Biochemist: The target is a mitochondrial glycoprotein from rosids, or possibly one domain of it: MARLFRSLRKTLTLTLTLTHQFQHQPCISRRSYISDMRKSAFEGNILRLLRNEIQYELQSSPPNNPVTKFNSFIVDGRAGERWITLKRQYADEDIKLEVTMFDGAVPAPTPTPNGGVVNSDEMQMHITVIVNISKGEGRVLEIMCSAWPDSIEIKRLFIRANEKIIAEPYAGPEFTELDDELQDKLYDFLEVRGINDELAGFLHQYMKNKDKVELIGWMERVKSFIERK

The starting design is an 81-residue minibinder: GAEAIREAVLMTLGAAYYMIKDLGAEAKDTDPKKYSKLKRYMPQAMELTAETAGNPNLTEDELNDLLAKAIVLYERVRKLQ

Predicted complex (target, then binder):
């Protein structure tokens, strides 16, 4: 992944820089002909690099077809979009999860018994999950969660109007400062709705696959744009 | 000073981290709710460790806030023993 981005960025940056330089030159037939030849050569190099990287990704670790259902949830992931939605019914509730692709990674430093730290090469990937629970009466319970590889963590929750947009809402107090029993009951509330450790594991597997699908798709779209006659 | 507070934070988190591991190993097959709760505490311990150890420019006020959070986490884990 990183190897691809560095190579592609260098090529695209150079191409844009050279294109800008030639745009400022006086336009005559001979100069236009030379500019067209240079542009075609740079485009050819970009296309070759993109073809090679697409083939590399498809050969080394081909992506799976995106999953469309998990337990009671219907999963809707769309090409080119960083957010997916999961939807279910639960009793009289419409539940919609808005889930992002990996949006953070934290090192996993290990504290020692003596107050030191041992660094680890392992990164713990993060997914944001926004839980929206509605009973059809115009108010929504919004619960922001962090999905770690094997657990789900409530960060905040509050009530909002379904159609009202507030730039900086009061999103409740710091969740970890709430009474312990209240925290436990809110986790139970999510558990019975299928928002639990198993869901976190599913989302991480889903987003590993979507990361690859989106990379290949992005390369195809850039390639298609440059190829357009 | 600031470094004494930082050391106190990291020692508190170390105690919490290893207690989480020990309790988690016990609960994994015997108490699913306890295990899930311990799994939620582990990233909190790691985030506080990374924040405390990874920023040399933390003020005494910021380090005292981190110490308070570390103590709350430690006490929550201790109550699960």
């Amino acid at each position: 992944m990183a190897r691809l981005f560095r190579s592609l960025r260098k090529t695209l940056t150079l191409t844009l820089t050279l294109t800008h330089q030639f745009q400022h030159q006086p336009c005559i037939s001979r100069r236009s002909y030379i500019s067209d030849m240079r542009k075609s050569a740079f485009e050819g190099n970009i296309l070759r690099l993109l073809r090679n990287e697409i083939q590399y990704e498809l050969q080394s670790s081909p992506p799976n077809n995106p999953v469309t259902k998990f337990n009671s949830f219907i999963v809707d992931g769309r090409a080119g979009e960083r957010w997916i939605t999961l939807k279910r019914q639960y009793a009289d509730e419409d539940i919609k999860l808005e889930v992002t692709m990996f949006d953070g990674a934290v090192p996993a430093p290990t504290p020692t018994p003596n107050g030191g730290v041992v660094n680890s090469d392992e990164m713990q990937m993060h997914i944001t999950v926004i839980v929206n629970i509605s009973k059809g009466e115009g108010r929504v319970l919004e619960i922001m969660c962090s999905a770690w590889p094997d657990s789900i963590e409530i960060k905040r929750l509050f009530i909002r109007a379904n159609e009202k947009i507030i730039a900086e809402p009061y999103a409740g107090p710091e969740f970890t400062e709430l009474d312990d029993e209240l925290q436990d009951k809110l986790y139970d509330f999510l558990e019975v709705r299928g928002i639990n450790d198993e869901l976190a594991g599913f989302l991480h597997q889903y987003m590993k696959n979507k990361d690859k699908v989106e990379l290949i798709g992005w390369m195809e779209r850039v390639k298609s744009f440059i190829e357009r006659k | 000073g600031a470094e004494a507070i930082r050391e106190a934070v990291l020692m508190t988190l170390g105690a919490a981290y290893y207690m989480i591991k020990d309790l988690g190993a016990e609960a994994k097959d015997t108490d699913p709710k306890k295990y899930s709760k311990l799994k939620r505490y582990m990233p909190q311990a790691m985030e506080l460790t990374a924040e405390t150890a990874g920023n040399p420019n933390l003020t005494e006020d910021e380090l005292n806030d981190l110490l308070a959070k570390a103590i709350v986490l430690y006490e929550r884990v201790r109550k699960l023993q």

Where do they meet?

Structural biologist: On the target, the site includes a stretch rich in proline and glycine from V106 to N119, a patch around W148 and S151, and an acidic helical surface from T176 to D197. Every residue we name above 100 is the target's, and the rest are the binder's. All the structures and outcomes here are model predictions, untested by experiment.

Biochemist: Each step is compared with the best design so far, the reference. First is D to N at position 29, a loop residue with no steady target contact. Does it weaken binding?

Structural biologist: No, predicted binding looks unaffected. N29 makes no steady contact either, so the reference stays.

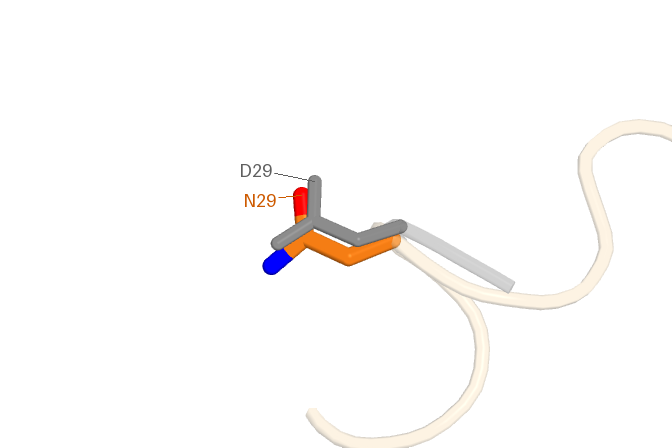
D to N at position 29, with no target residue near enough to draw; close-ups show the old side chain in gray, the new in orange and target residues in blue. Throughout, dashed lines are the polar contacts of just the one model drawn; the discussion ignores those that don't recur across predictions.

Biochemist: Comment on P to N at position 43, in helix 2, where the proline rests against W148.

Structural biologist: It strongly favours predicted binding and becomes the reference. N43 hydrogen-bonds to S151, while K37 and Y41 pick up interactions with D180. Asparagine offers a polar group that proline lacks, and removing proline may also relax the helix.

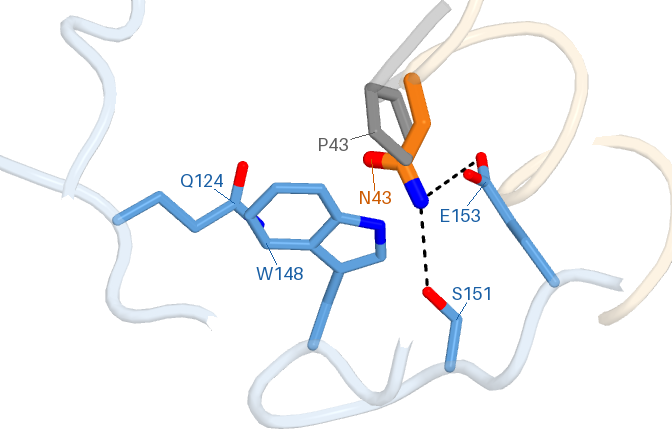
P to N at position 43, with target Q124, W148, S151 and E153.

Biochemist: On this reference, is D to N at position 29, still without steady contacts, an upgrade or a downgrade?

Structural biologist: Neither; the prediction is a sideways move. N29 stays off the target, and although M46 loses touch with A108, little changes. The reference stands.

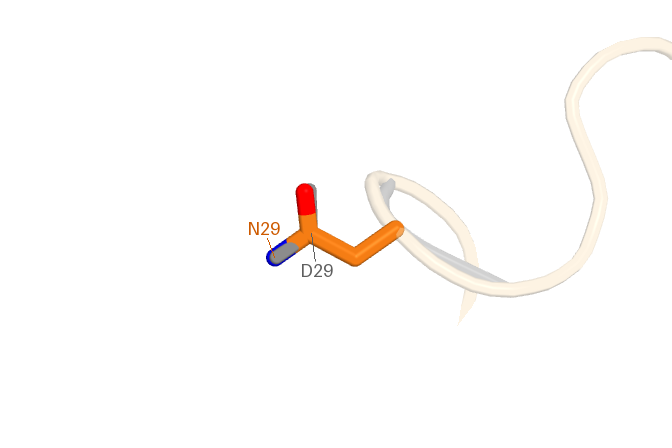
D to N at position 29, with no target residue near enough to draw.

Biochemist: Next come M to F at position 11, Y to T at 17 and R to L at 40. M11 lies against N114 and G115, Y17 against T110 and P111, and R40 against Y187. Do they weaken binding?

Structural biologist: Yes, predicted binding falls sharply, and they are dropped. No reliable arrangement of the complex emerges. Contacts on two helices change at once, so no single substitution can be blamed.

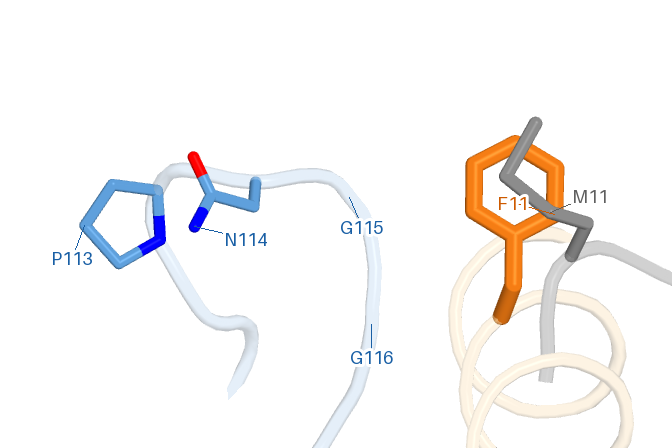
M to F at position 11, with target P113, N114, G115 and G116.

Biochemist: Comment on G to V at position 14, in helix 1, where the glycine just grazes P111 and T112.

Structural biologist: It heavily disfavours predicted binding and is discarded. V14 does press on P111, T112 and P113, and A53 reaches V117. But glycine probably lets the helix lie close to this stretch, and a branched side chain may wedge them apart.

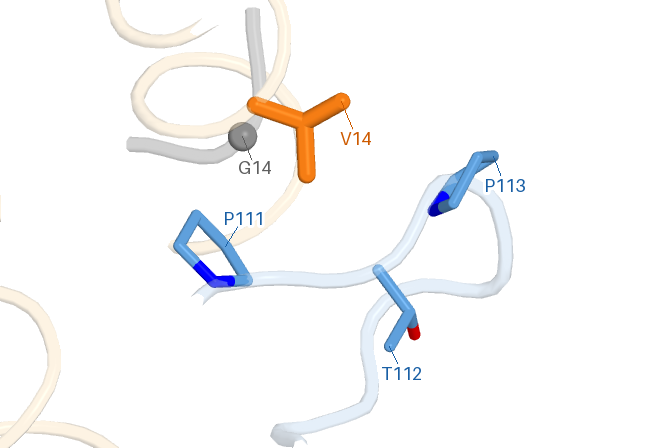
G to V at position 14, with target P111, T112 and P113.

Biochemist: Take G to K at position 14, Y to R at 18 and R to Q at 40. G14 sits by P111 and T112, Y18 covers T112 and P113, and R40 leans on Y187. Upgrade or downgrade?

Structural biologist: A large predicted downgrade, so the reference holds. The binder finds no dependable placement. Crowding at 14 would fit the valine result, but these substitutions cannot be separated.

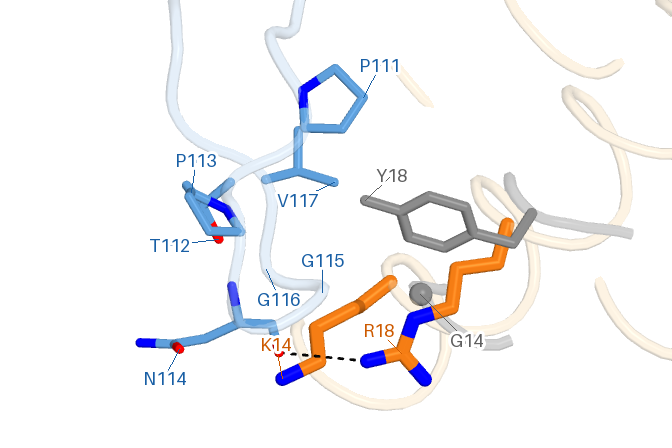
Y to R at position 18 and G to K at 14, with target residues P111 through V117.

Biochemist: Y41, in helix 2, hydrogen-bonds to D180. Does Y to R at position 41 weaken binding?

Structural biologist: Yes, in the prediction it does, and tyrosine stays. R41 forms a salt bridge with D180, so the contacts don't explain the loss. Matching charges is evidently no guarantee.

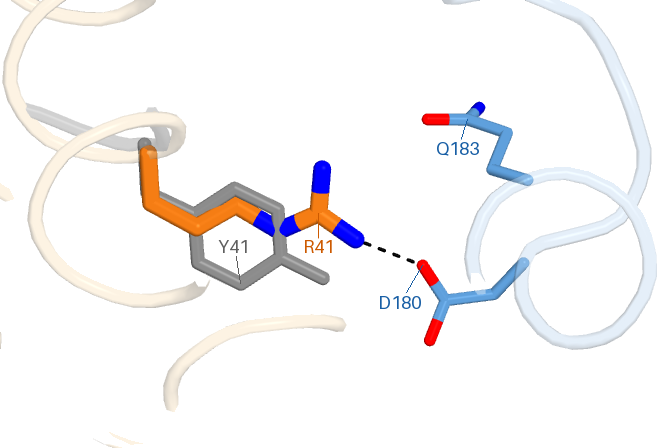
Y to R at position 41, with target D180 and Q183.

Biochemist: Comment on L to V at position 10, K to R at 33 and E to Q at 47. L10 contacts G115 and V117, K33 pairs with D188, and E47 brushes K155.

Structural biologist: They neither favour nor disfavour predicted binding, and are not kept. V10 retains those contacts and adds P111. R33 still pairs with D188 but approaches the like-charged K185, Q47 skims W148 and E153, and K37 loses D180. These conservative changes may be individually tolerated, or may offset one another.

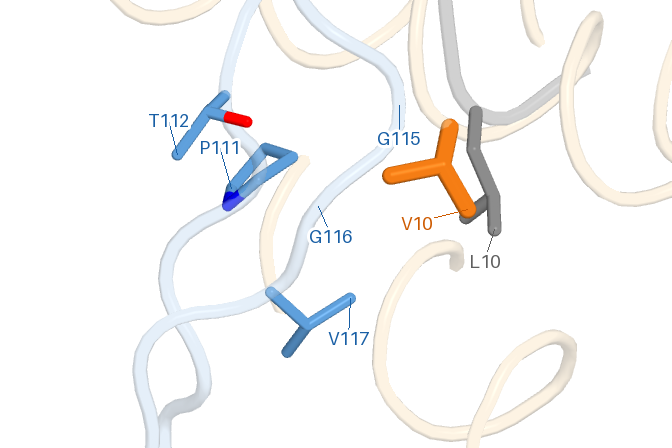
L to V at position 10, with target P111, T112, G115, G116 and V117.

Biochemist: Now Y to L at position 18, R to V at 40 and Q to A at 44. The old residues touch T112 and P113, Y187, and T176, respectively. Upgrade or downgrade?

Structural biologist: A steep downgrade in the model, and we keep none of them. The complex has no well-defined geometry. Every such failure so far replaces R40, which is suggestive, though other substitutions always accompany it.

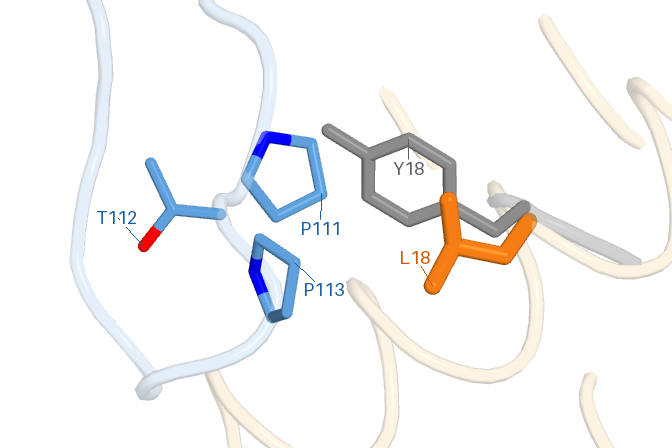
Y to L at position 18, laid onto the earlier design's pose, with target P111, T112 and P113.

Biochemist: K39 hydrogen-bonds to the D150 backbone and forms a salt bridge with D197. Does K to R at position 39 weaken binding?

Structural biologist: Yes, predicted binding is weaker, so lysine remains. R39 keeps both interactions and also rests against D150, leaving no obvious explanation. Perhaps the broader guanidinium group fits less comfortably.

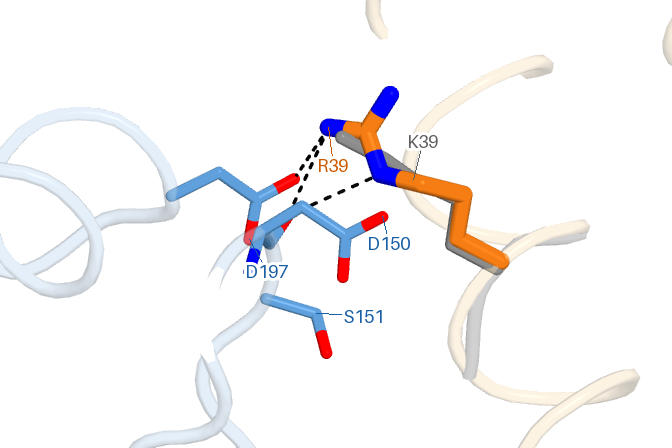
K to R at position 39, with target D150, S151 and D197.

Biochemist: Comment on Q to N at position 44, T to G at 49 and A to Y at 50. Q44 touches T176, T49 nestles against P109, P111 and V117, and A50 meets P109.

Structural biologist: Together they greatly disfavour predicted binding and are set aside. No convincing docking remains. Glycine could remove packing and loosen the helix, while tyrosine could crowd P109, but neither effect is isolated.

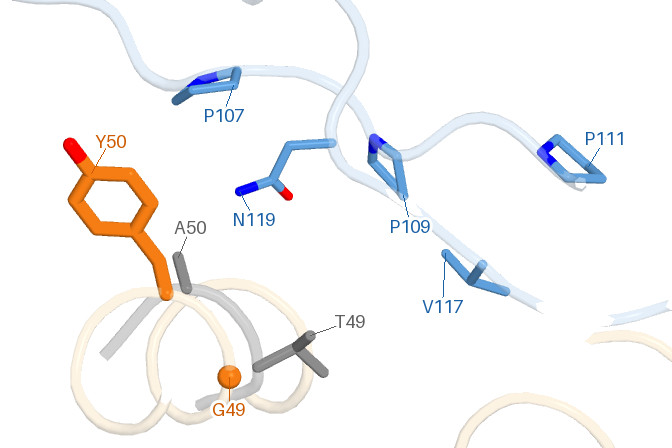
T to G at position 49 and A to Y at 50, with target P107, P109, P111, V117 and N119.

Biochemist: Is G to M at position 14, beside P111 and T112, an upgrade or a downgrade?

Structural biologist: A predicted downgrade, though milder than valine, and glycine stays. M14 contacts P111 and P113, and E47 pairs with K155, but Y18 loses P113 and A50 loses P109. Space again seems limiting, with flexible methionine perhaps easier to accommodate.

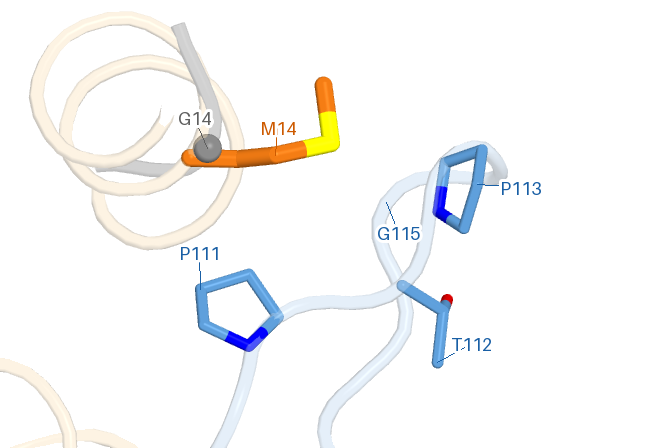
G to M at position 14, with target P111, T112, P113 and G115.

Biochemist: K37 forms salt bridges with D180 and D184. Does K to R at position 37 weaken binding?

Structural biologist: Yes, the model says so, and the reference is unchanged. R37 pairs only with D184, and Y41 also lets go of D180, although N43 gains contact with W148. Lysine may simply fit better between these aspartates.

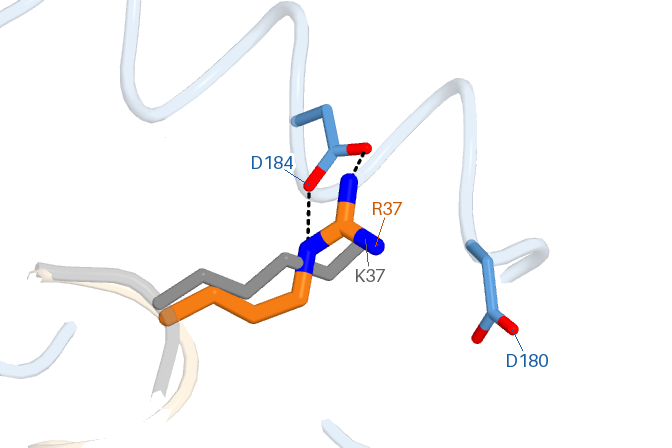
K to R at position 37, with target D180 and D184.

Biochemist: Comment on D to N at position 29, A to L at 45 and A to S at 50. Of the old residues, only A50 has a steady contact, with P109.

Structural biologist: They favour predicted binding, and all enter the reference. The binder shifts: L45 settles on P109, S50 lightly touches V106, P107 and N119, and Y17 trades T110 for P109 and V117. L10 exchanges its packing for a backbone hydrogen bond with V117. N29 remains off the target and was neutral alone, so the gain probably comes from 45, 50 or both.

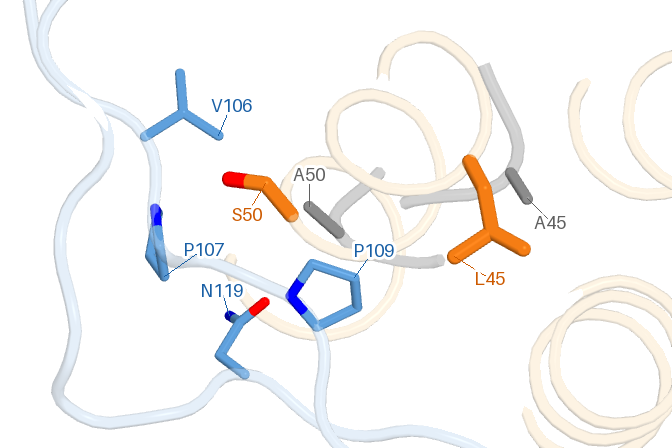
A to S at position 50 and A to L at 45, with target V106, P107, P109 and N119.

Biochemist: Next are M to Q at position 11, L to Q at 13 and S to L at 36. M11 lies on N114 and G115, L13 grazes V117, and S36 hydrogen-bonds to D197. Upgrade or downgrade?

Structural biologist: A major predicted downgrade, which is not carried forward. Q11 hydrogen-bonds to the N114 backbone, Q13 still grazes V117, and R76 pairs with D180. However, L36 cannot replace serine's hydrogen bond, L10 loses its backbone bond, and K37 and Y41 release D180. Putting a greasy group beside an aspartate may contribute, as may making helix 1 more polar.

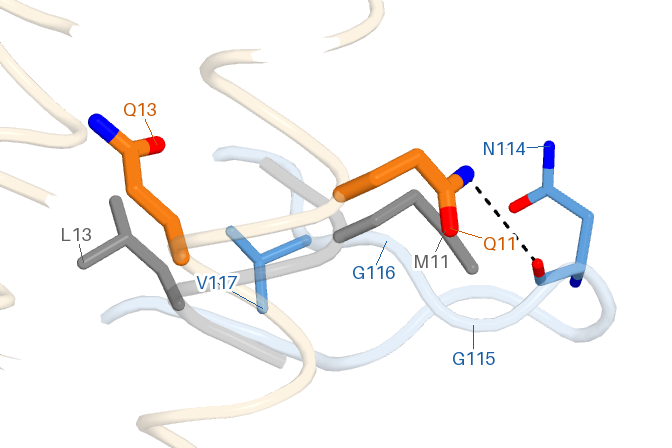
M to Q at position 11 and L to Q at 13, with target N114, G115, G116 and V117.

Biochemist: L10 now bonds to V117 backbone to backbone. Does L to R at position 10 weaken binding?

Structural biologist: No, computed binding is about the same, and leucine stays. R10 keeps that bond, L13 gains packing on V117, and T49 loses P109. A main-chain interaction plausibly leaves some freedom in the side chain.

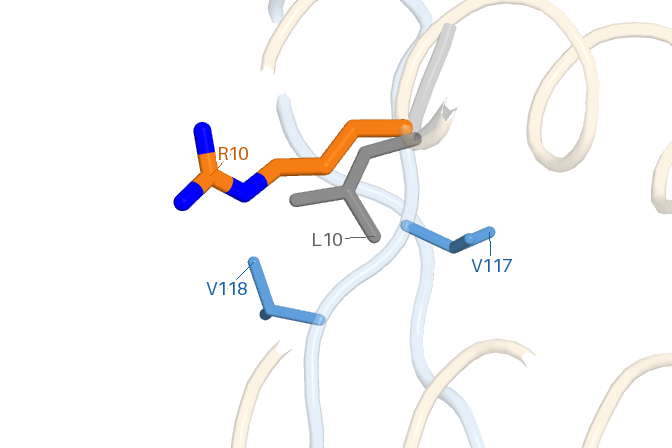
L to R at position 10, with target V117 and V118.

Biochemist: Comment on R to F at position 40 alone, where arginine rests on Y187.

Structural biologist: It severely disfavours predicted binding and is rejected. No trustworthy pose survives, as with every other replacement here, and this time the substitution is isolated. Arginine's reach and positive charge probably suit these acidic surroundings in a way an aromatic ring cannot.

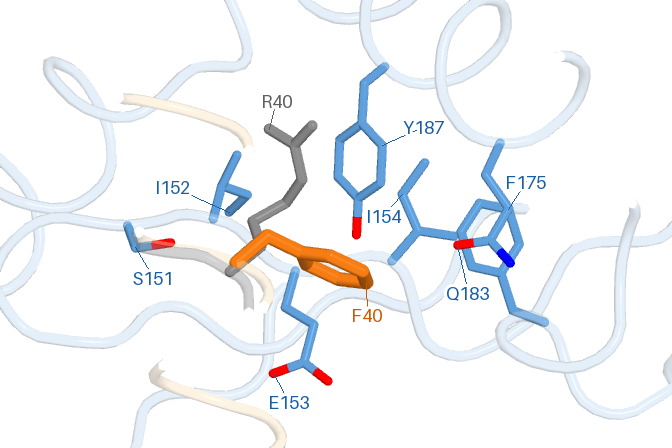
R to F at position 40, laid onto the earlier design's pose, with target residues including E153, F175, Q183 and Y187.

Biochemist: V72, in helix 3, has no steady target contact. Is V to K at position 72 an upgrade or a downgrade?

Structural biologist: A predicted upgrade, and the new reference. K72 forms a salt bridge with E177, and R76 pairs with D180, while K37 and Y41 give up that aspartate. Lysine seems to reach an acidic partner unavailable to valine, anchoring helix 3.

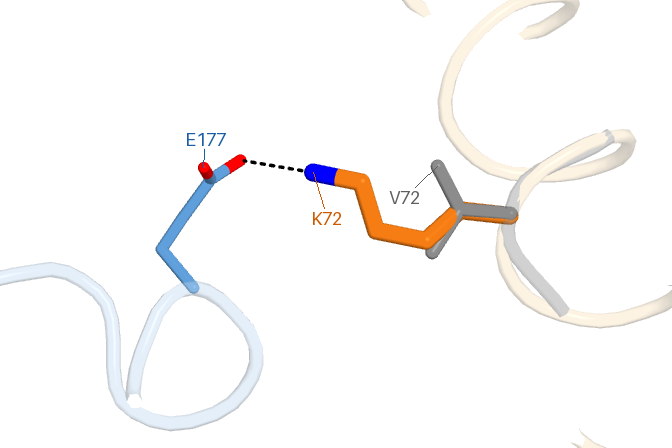
V to K at position 72, with target E177.

Biochemist: Which design is best overall?

Structural biologist: That one, carrying N29, N43, L45, S50 and K72. It has a confidently modelled interface and is predicted to bind far better than the start: GAEAIREAVLMTLGAAYYMIKDLGAEAKNTDPKKYSKLKRYMNQLMELTSETAGNPNLTEDELNDLLAKAIKLYERVRKLQ

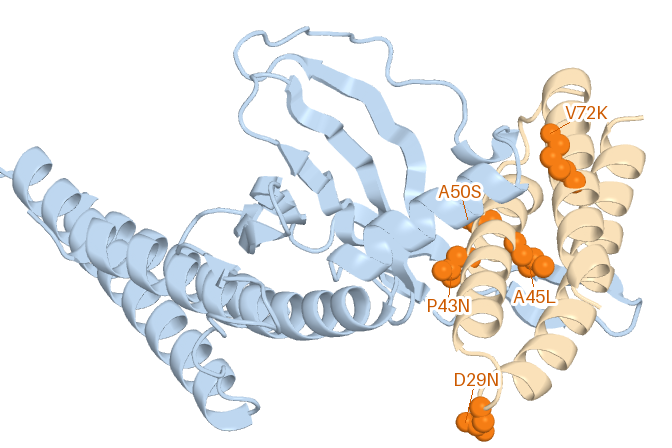
The final complex, with the target pale blue, the binder pale orange and side chains that differ from the start as orange spheres.

Biochemist: So what does this target want from a binder?

Structural biologist: Along the proline-rich stretch, the predictions favour close packing from M11, Y17, Y18, L45, M46 and T49, with glycine at 14 leaving room. Position 10 contributes its backbone and is more forgiving. Beside W148 and S151, they favour asparagine over proline at 43.

On the acidic surface, they favour well-placed basic and polar groups: K33 at D188, K37 at D184, S36 and K39 at D197, K72 at E177 and R76 at D180, with R40 against Y187. They argue against replacing R40, adding bulk at 14, or putting arginine at 37, 39 or 41, where positive charge alone is not enough.